The target is an FG-GAP repeat-containing protein from Parafilimonas.

Target sequence: MMLLPNIFHKYRCMKPSLFFTCLFLFIFSTVQSAAQSKKFDTTVKMGEQGFRVECNNKNADKNEVTVSPINLQVSGRKPSFSVYGKVLNAFTDDMNDDGRPDLAICVYSGDNDAIGSVVAISYNADKGFDPIFFPDIYLDAKIREGYKGYDVFSPLTGTLMRKFPVYMPGDAADKPTGGTRVVQYKAMMENGRQSFKVLRSYDTK

Starting nanobody, numbered sequentially along the chain: QVQLQESGGGLVQPGGSLRLSCAASGSISSILYLGWYRQPPGKQREWVATISIGGRITYADSVKGRFAISRDNAKNTVYLQMNDLKPEDTAVYYCNAYVTGRESWGQGTQVTVSS

Predicted complex (target, then binder):
Amino acid sequence: MMLLPNIFHKYRCMKPSLFFTCLFLFIFSTVQSAAQSKKFDTTVKMGEQGFRVECNNKNADKNEVTVSPINLQVSGRKPSFSVYGKVLNAFTDDMNDDGRPDLAICVYSGDNDAIGSVVAISYNADKGFDPIFFPDIYLDAKIREGYKGYDVFSPLTGTLMRKFPVYMPGDAADKPTGGTRVVQYKAMMENGRQSFKVLRSYDTK
Amino acid sequence: QVQLQESGGGLVQPGGSLRLSCAASGSISSILYLGWYRQPPGKQREWVATISIGGRITYADSVKGRFAISRDNAKNTVYLQMNDLKPEDTAVYYCNAYVTGRESWGQGTQVTVSS
């Protein structure tokens, strides 16, 4: 009887997928909770070059971030700037295709520190650190549909990835049923500044 | 959120000069981008000039060489020096600030270039 291969595939696909989804939600929630009460002090690198990112995260709304270059020739003071929220993650990638490390700082605000955003900074040896504008999700009616935060940001080969659970009408706060929305951004020049633009957005289950 | 208030607009003859000011409610030294936009009569708002936290300055082609953006961090103020003004520079001028995924806008100040 050849039902075993079909049953095995269905069973493995269903069980690992369902188990993975549940485990992913627990891991995501645990990571967010554990990180929000701490001082942030992390070094991130692309090769030998990178950034040390410091934020004491002591204020509920507005905090100051200091960025220290690692093996980058930058004259002058370490850049410091304000963020609305708490710094809970950071990473490097070549997000504007200039062959140099760029910094992404993940900032979370609102109830339960659930609303994610990014401060991204490119490095230019001659001109120092230069920000990359990151758009407000609430200004994009299509992407914000079902959005209630819990964003996870990651690099993907010169792009910025944003993932979050989608809430359907009537969903409980702890049980989103709309799957996961993925938004991919690419840095482009607009209005005299580098700006992240949406390349694509799609939902997965 | 940063509050912004523009001043210094008015009526000026072609070839004249005007200096716009934008007062911020908090420290501008920690703001990622500061800039000027304008809305000509019957047109959409358009970009004029930007200054980054790192000091990089950029201009729209239409104002390059005539306008200069600057800032005074001690006074929490951004400036737009406008020289060699032309009738096509007539617009409401807006100050803009960018912090962590949030943009702030002033209420605008009218600049009219007319003989």

All structures and binding effects here were computed, and only experiments could confirm them.

## Step 1: Val99 to Gln

In the binder's CDR3, Val99 rested against the target's Ser82 and Tyr84. Consider its mutation to Gln, which was predicted to worsen binding greatly. Gln kept only the Tyr84 contact, and the binder's Ser30 lost its backbone hydrogen bond to that same target strand. The longer side chain may have shifted the loops in this background.

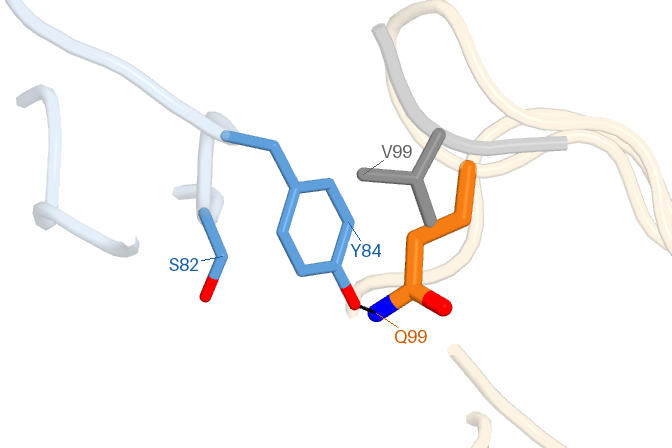
Val99 to Gln beside the target's Ser82 and Tyr84, with the old side chain gray, the new one orange and target residues blue. The close-ups each come from a single predicted structure, whose polar contacts are dashed; only those that persist from model to model count as bonds in the text.

## Step 2: Ser30 to Asp

Ser30, in CDR1, hydrogen-bonded to the target's Glu64, packed against Phe81 and paired backbones with Ser82. Asp, when placed in the incumbent, seemed unfavorable to predicted binding. It still reached Phe81 and Ser82, but the Glu64 bond disappeared. A carboxylate cannot normally replace a hydroxyl as a donor, which probably mattered in this pose.

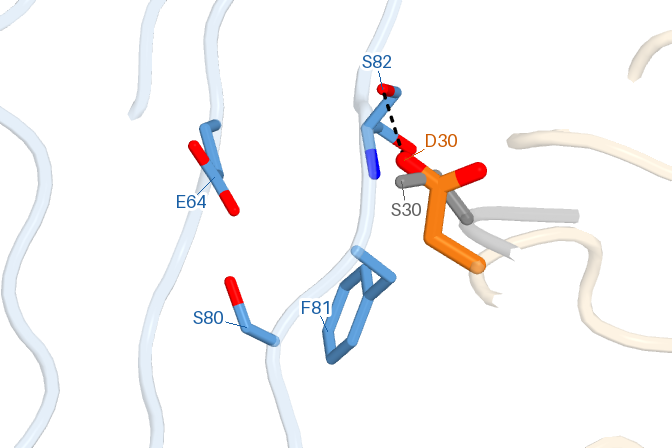
Ser30 to Asp near the target's Glu64, Phe81 and Ser82.

## Step 3: Arg56 to His, Thr100 to Val, Arg102 to Val

Arg56 in CDR2 formed a salt bridge with the target's Asp130. In CDR3, Thr100 lay against the target's Val83, Val107 and Val119, and Arg102 against Tyr84. The trio is worth a look, because it severely impaired modelled binding. Both valines found packing, but His56 touched only the target's Lys127. The lost salt bridge is a plausible cause, though no mutation was tested alone.

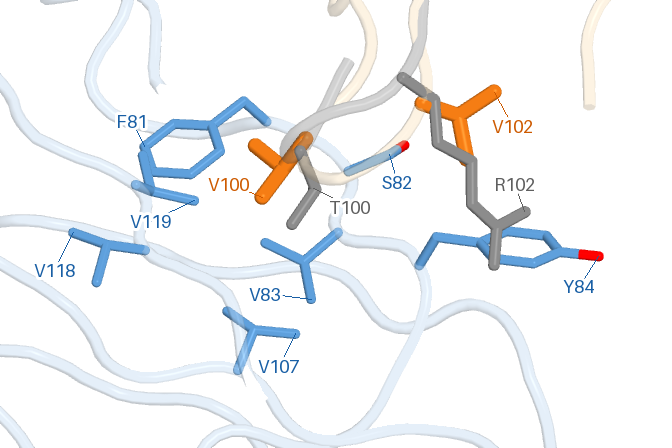
Thr100 to Val and Arg102 to Val near the target's Phe81, Val83, Tyr84, Val107 and Val119.

## Step 4: Ile53 to Phe

Ile53, in CDR2, packed against the target's Phe81 and Pro131. The Phe variant's predicted binding was much weaker than the incumbent's. The ring reached Pro79, Ile121 and Pro131 but missed Phe81, while the binder's Ser30 and Val99 lost contacts with the target's Ser82. With these neighbors, the extra bulk may have displaced the binder.

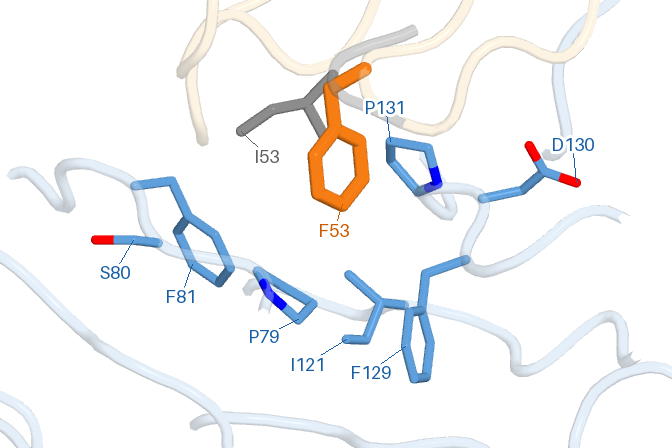
Ile53 to Phe among the target's Pro79, Phe81, Ile121 and Pro131.

## Step 5: Ser29 to Tyr, Leu32 to Val, Arg102 to Ser

In CDR1, Ser29 grazed the target's Ser80, and Leu32 sat against Phe81, Val119 and Pro131. The binder's Arg102 leaned on the target's Tyr84. Together, the three mutations were predicted to worsen binding sharply. No reliable pose emerged, so contacts cannot explain the result.

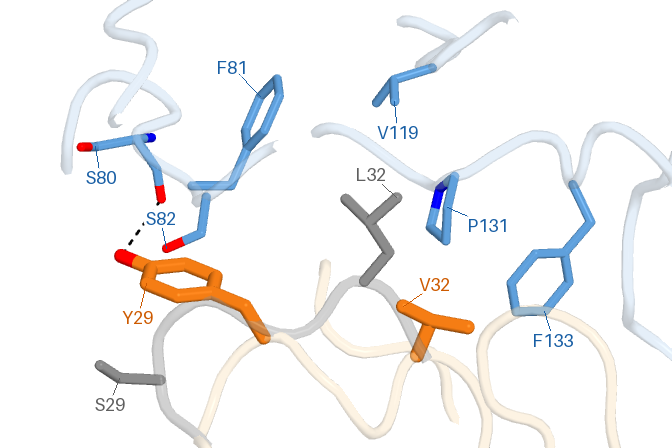
Leu32 to Val and Ser29 to Tyr with the target's Ser80, Phe81, Val119 and Pro131.

## Step 6: Gly101 to Ser

Gly101, in CDR3, only brushed the target's Ser117, Phe134 and Asp136. Ser in its place appeared unfavorable to computed binding. It gained no firm contact, and the binder's Ile53 left the target's Phe81. The contacts explain little, though the loop may rely on glycine's backbone freedom.

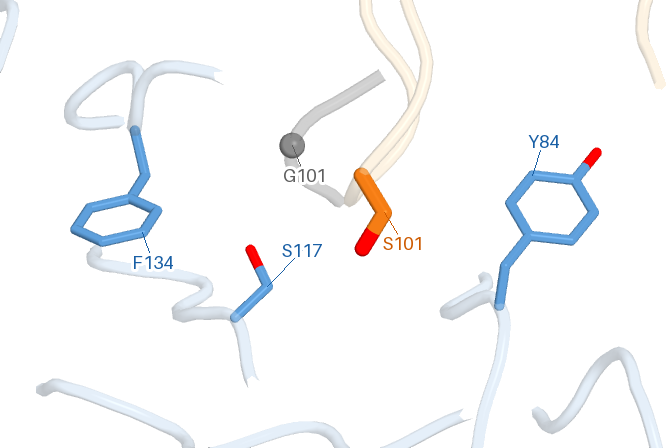
Gly101 to Ser near the target's Tyr84, Ser117 and Phe134.

## Step 7: Gly54 to Asp

Gly54, in CDR2, made glancing contact with the target's Lys127 and Phe129. The mutation to Asp deserves a look, because it impaired predicted binding. Asp formed a salt bridge with the target's Arg77, and both packed and hydrogen-bonded with Phe129. However, the binder's Ser52 lost its bond to the target's Asp130, so the new contacts may have come at the expense of the loop's fit.

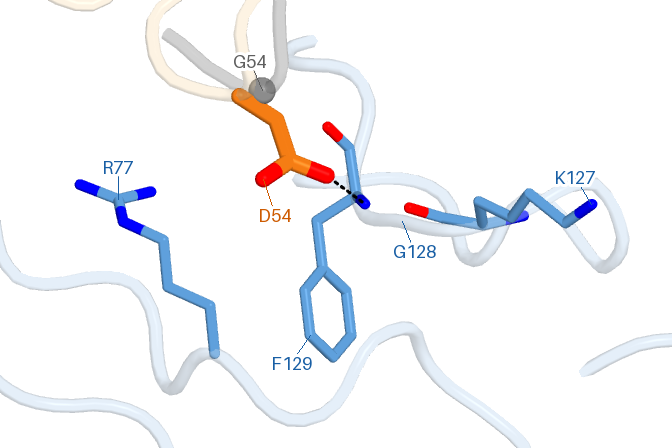
Gly54 to Asp beside the target's Arg77, Lys127 and Phe129.

## Step 8: Ser29 to Phe

Ser29 had only its faint contact with the target's Ser80. It was the Phe variant that was assessed here, and its modelled binding was far weaker than the incumbent's. The ring lay against the target's Arg77, but the binder's Ser30 and Leu32 lost contacts with the target's Ser82 and Val119. As Tyr also featured in a large loss, an aromatic here may pull CDR1 out of position.

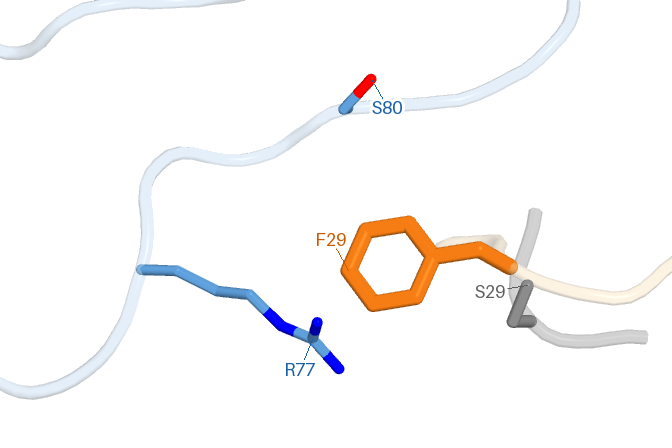
Ser29 to Phe near the target's Arg77 and Ser80.

## Step 9: Ser52 to Thr, Ile53 to Phe, Val99 to Arg

Ser52 hydrogen-bonded to the target's Asp130, Ile53 touched Phe81 and Pro131, and Val99 touched Ser82 and Tyr84. Consider the three mutations together, which greatly worsened predicted binding. Thr52 traded the hydrogen bond for packing on Pro131, and Phe53 met Pro79, Phe81 and Ile121. Arg99 bonded to Tyr84 but brought positive charge close to the target's Lys62. Repulsion is one possible cause among several.

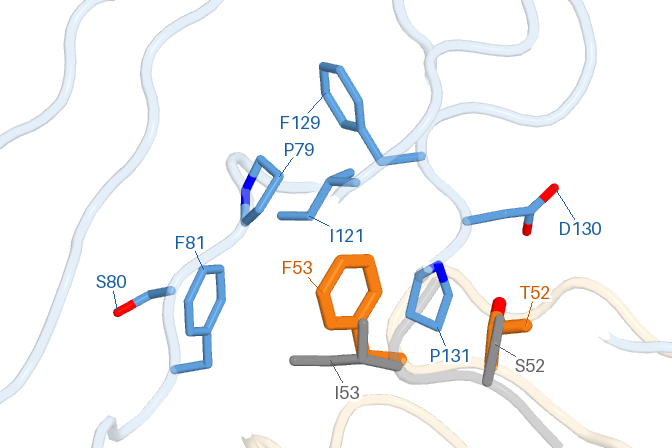
Ile53 to Phe and Ser52 to Thr near the target's Pro79, Phe81, Ile121, Asp130 and Pro131.

## Step 10: Ser30 to Asp, Ser52 to Asp, Ile53 to Asn

Ser30 engaged the target's Glu64, Phe81 and Ser82, while Ser52 bonded to Asp130 and Ile53 covered Phe81 and Pro131. In the incumbent, this set seemed unfavorable to predicted binding. Asp30 found a salt bridge with the target's Lys62, but Asp52 faced the like charge of Asp130, and Asn53 scarcely reached Pro131. The CDR2 costs probably outweighed any gain in CDR1.

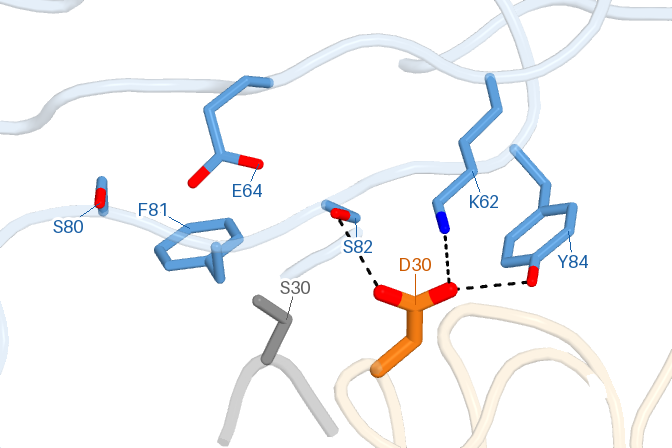
Ser30 to Asp with the target's Lys62, Glu64, Ser82 and Tyr84.

## Step 11: Gly54 to Lys

Gly54 sat at the margin of the target's Lys127 and Phe129. Lys here merits a look, because it impaired computed binding. It packed against Phe129 and bonded to the backbone of the target's Arg77. Since both charges did worse despite adding contacts, the likeliest inference is that this turn prefers glycine.

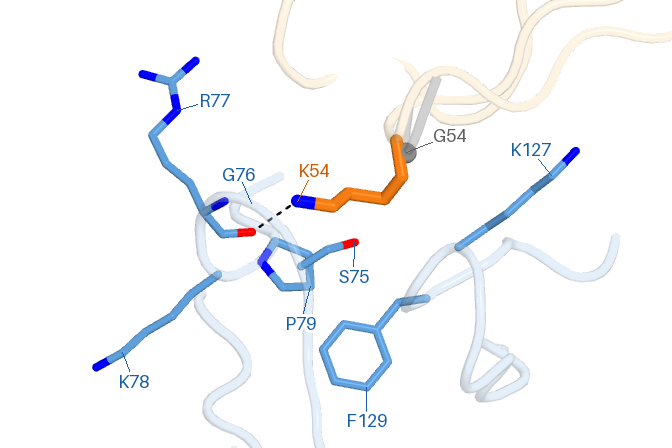
Gly54 to Lys near the target's Arg77, Lys127 and Phe129.

## Step 12: Tyr33 to Gly, Gly101 to Leu, Arg102 to Gln

Tyr33, in CDR1, packed on the target's Pro131 and Arg193 and bonded to the Pro131 backbone. Gly101 skimmed the target's Ser117, and Arg102 touched Tyr84. This variant's predicted binding was much weaker than the incumbent's. Leu101 packed on Ser117, but Gly33 and Gln102 held no lasting contact, and CDR1 rearranged its hydrogen bonds. Removing the ring plausibly left a gap, although its share cannot be separated.

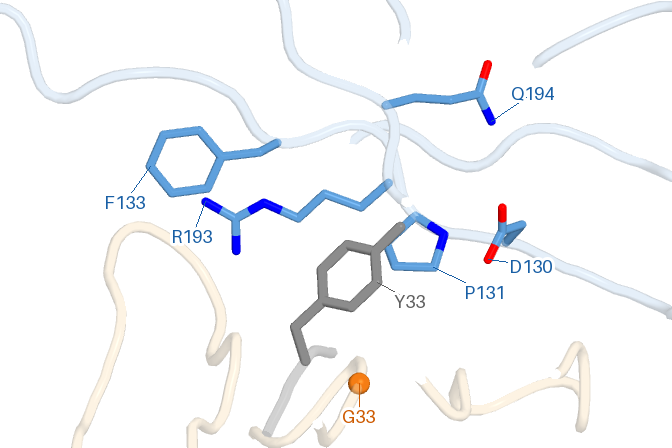
Tyr33 to Gly beside the target's Pro131, Phe133 and Arg193.

## Step 13: Leu32 to Arg, Ser52 to Thr, Tyr98 to Val

Leu32 occupied the target's Phe81, Val119 and Pro131 patch, and Ser52 bonded to Asp130. Tyr98, in CDR3, packed on the target's Phe133 and bonded to the Phe134 backbone. Consider this combination, which was predicted to worsen binding severely. The complex could not be modelled with confidence. Putting charge on a hydrophobic patch and removing a ring are both suspects, but no contacts confirm either.

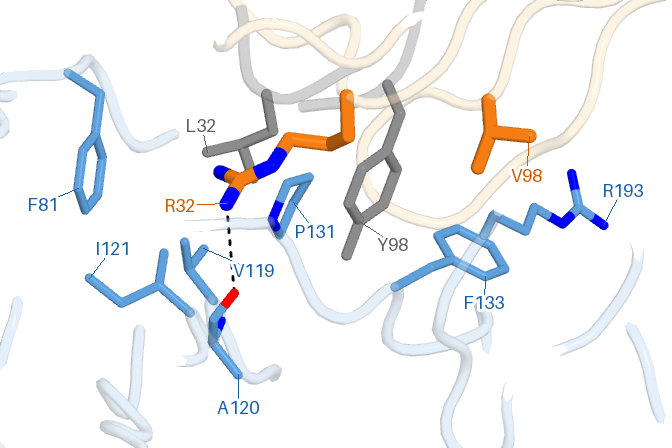
Leu32 to Arg and Tyr98 to Val with the target's Phe81, Val119, Pro131 and Phe133.

## Step 14: Tyr33 to Phe, Ser52 to Thr, Ile53 to Phe

All three sat around the target's Pro131: Tyr33 bonded to its backbone and touched Arg193, Ser52 bonded to Asp130, and Ile53 bridged Pro131 and Phe81. Placed together in the incumbent, the mutations seemed favorable to predicted binding, and all were carried forward.

Phe33 spread across the target's Pro131, Ile132, Phe133 and Arg193. Thr52 packed on Pro131, and Phe53 touched Pro79, Phe81, Ile121 and Pro131 at once. Hydrogen bonds had given way to broader nonpolar packing. Phe53 had fared badly both alone and with Thr52 and Arg99, so removing the Tyr33 hydroxyl may have let the cluster settle, though that mutation was never isolated.

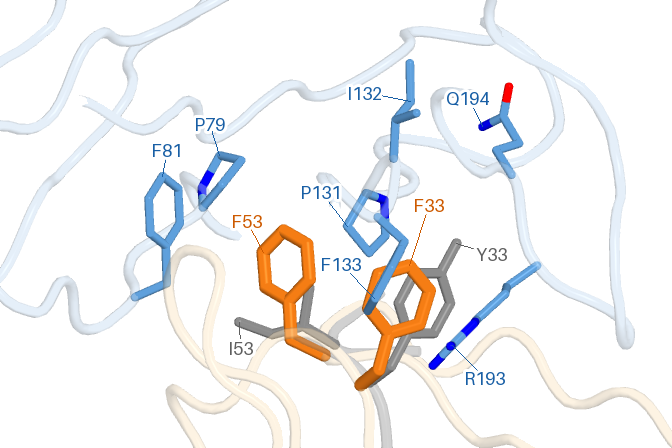
Tyr33 to Phe and Ile53 to Phe around the target's Phe81, Pro131, Phe133 and Arg193.

## Step 15: Ser30 to Asp, Ile31 to Phe, Val99 to Gln

In the new incumbent, Ser30 touched the target's Phe81 and paired backbones with Ser82, Ile31 had no stable contact, and Val99 touched Tyr84. These mutations are worth a look, because together they improved modelled binding, giving the next incumbent.

Asp30 formed a salt bridge with the target's Lys62 and a hydrogen bond with Ser82. Gln99 bonded to the Ser82 backbone while keeping Tyr84, which Phe31 grazed. The binder's Tyr37 and Arg102 gained hydrogen bonds to the target's Arg193 and Ser109, respectively. Asp30 and Gln99 had each been unfavorable alone in the starting design, so their value probably depended on each other, on Phe31 or on the remodelled surroundings.

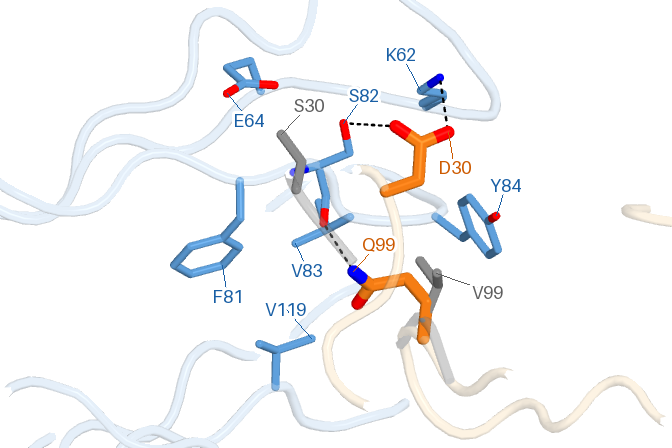
Ser30 to Asp and Val99 to Gln along the target's Lys62, Ser82 and Tyr84.

## Step 16: Phe33 to Met, Thr50 to Tyr, Arg56 to Tyr

Phe33 covered the target's Pro131 to Phe133 and Arg193. In CDR2, Thr50 just reached the target's Asn191, and Arg56 paired with Asp130 near Lys127. The variant's computed binding was weaker than the incumbent's. Tyr50 bonded to Asp130 and packed on Arg193, but Met33 kept only Pro131 and Phe133, and Tyr56 only Lys127. The smaller footprint at 33 and the missing salt bridge may both have contributed.

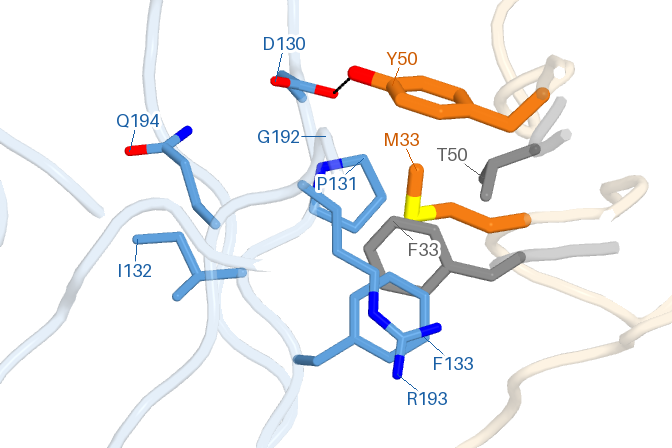
Phe33 to Met and Thr50 to Tyr near the target's Asp130, Pro131, Phe133 and Arg193.

## Step 17: Thr50 to Ile

Thr50 had lost its original hydrogen bond to the target's Asn191 backbone at step 14 and now hardly touched it. Consider its mutation to Ile, which improved predicted binding and was kept. Ile packed against the target's Arg193, and the binder's Arg56 gained a salt bridge with the target's Asp126. Exchanging an idle hydroxyl for hydrocarbon probably suited the aliphatic stretch of the Arg193 side chain.

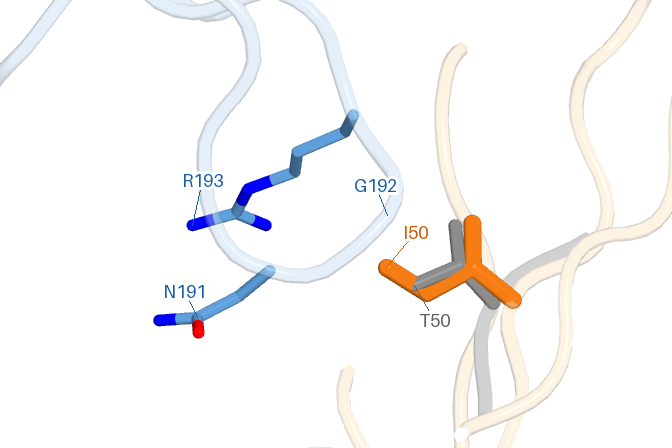
Thr50 to Ile beside the target's Asn191, Gly192 and Arg193.

## What the target wants

The best design combined the mutations of steps 14, 15 and 17. Its interface was modelled confidently, and its predicted binding was far better than the starting design's.

Final sequence: QVQLQESGGGLVQPGGSLRLSCAASGSISDFLFLGWYRQPPGKQREWVAIITFGGRITYADSVKGRFAISRDNAKNTVYLQMNDLKPEDTAVYYCNAYQTGRESWGQGTQVTVSS

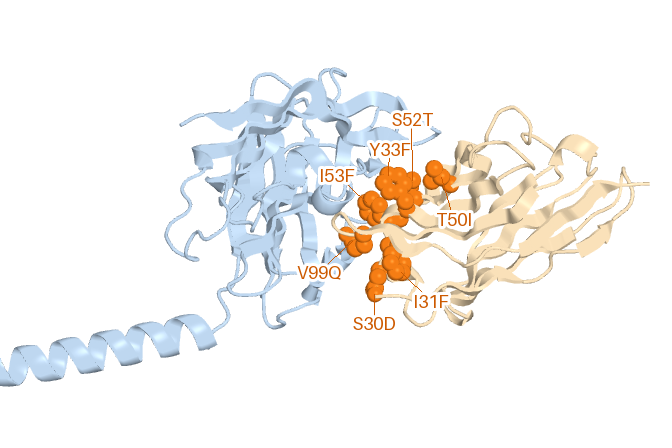
The whole final complex, with the target pale blue, the binder pale orange and side chains that differ from the start as orange spheres.

The predictions favored nonpolar packing around the target's Pro131, supplied by the binder's Leu32, Thr52 and aromatic rings at 33 and 53. Beside this core, binder Tyr98 and Glu103 met the target's Phe133. The target's Arg193 took hydrophobic packing from Ile50, a hydrogen bond from Tyr37 and a salt bridge from Glu103, while binder Trp47 and Thr58 held the loop at Gly192.

At the edges, the predictions favored complementary polar groups: binder Arg56 against the target's Asp126 and Asp130, and, once the core was repacked, Asp30 against Lys62 and Gln99 against the Ser82 backbone. Binder Phe31, Gln99, Thr100 and Arg102 surrounded the target's Tyr84.

They disfavored replacing the binder's glycines at 54 and 101, or placing an aromatic at 29. Like charges facing the target's Lys62 or Asp130, and replacements of binder Leu32, Arg56, Tyr98 or Arg102, appeared only in losing combinations, so those warnings are less certain. Several mutations that lost alone belonged to the best design, so the predictions favored judging neighboring side chains together.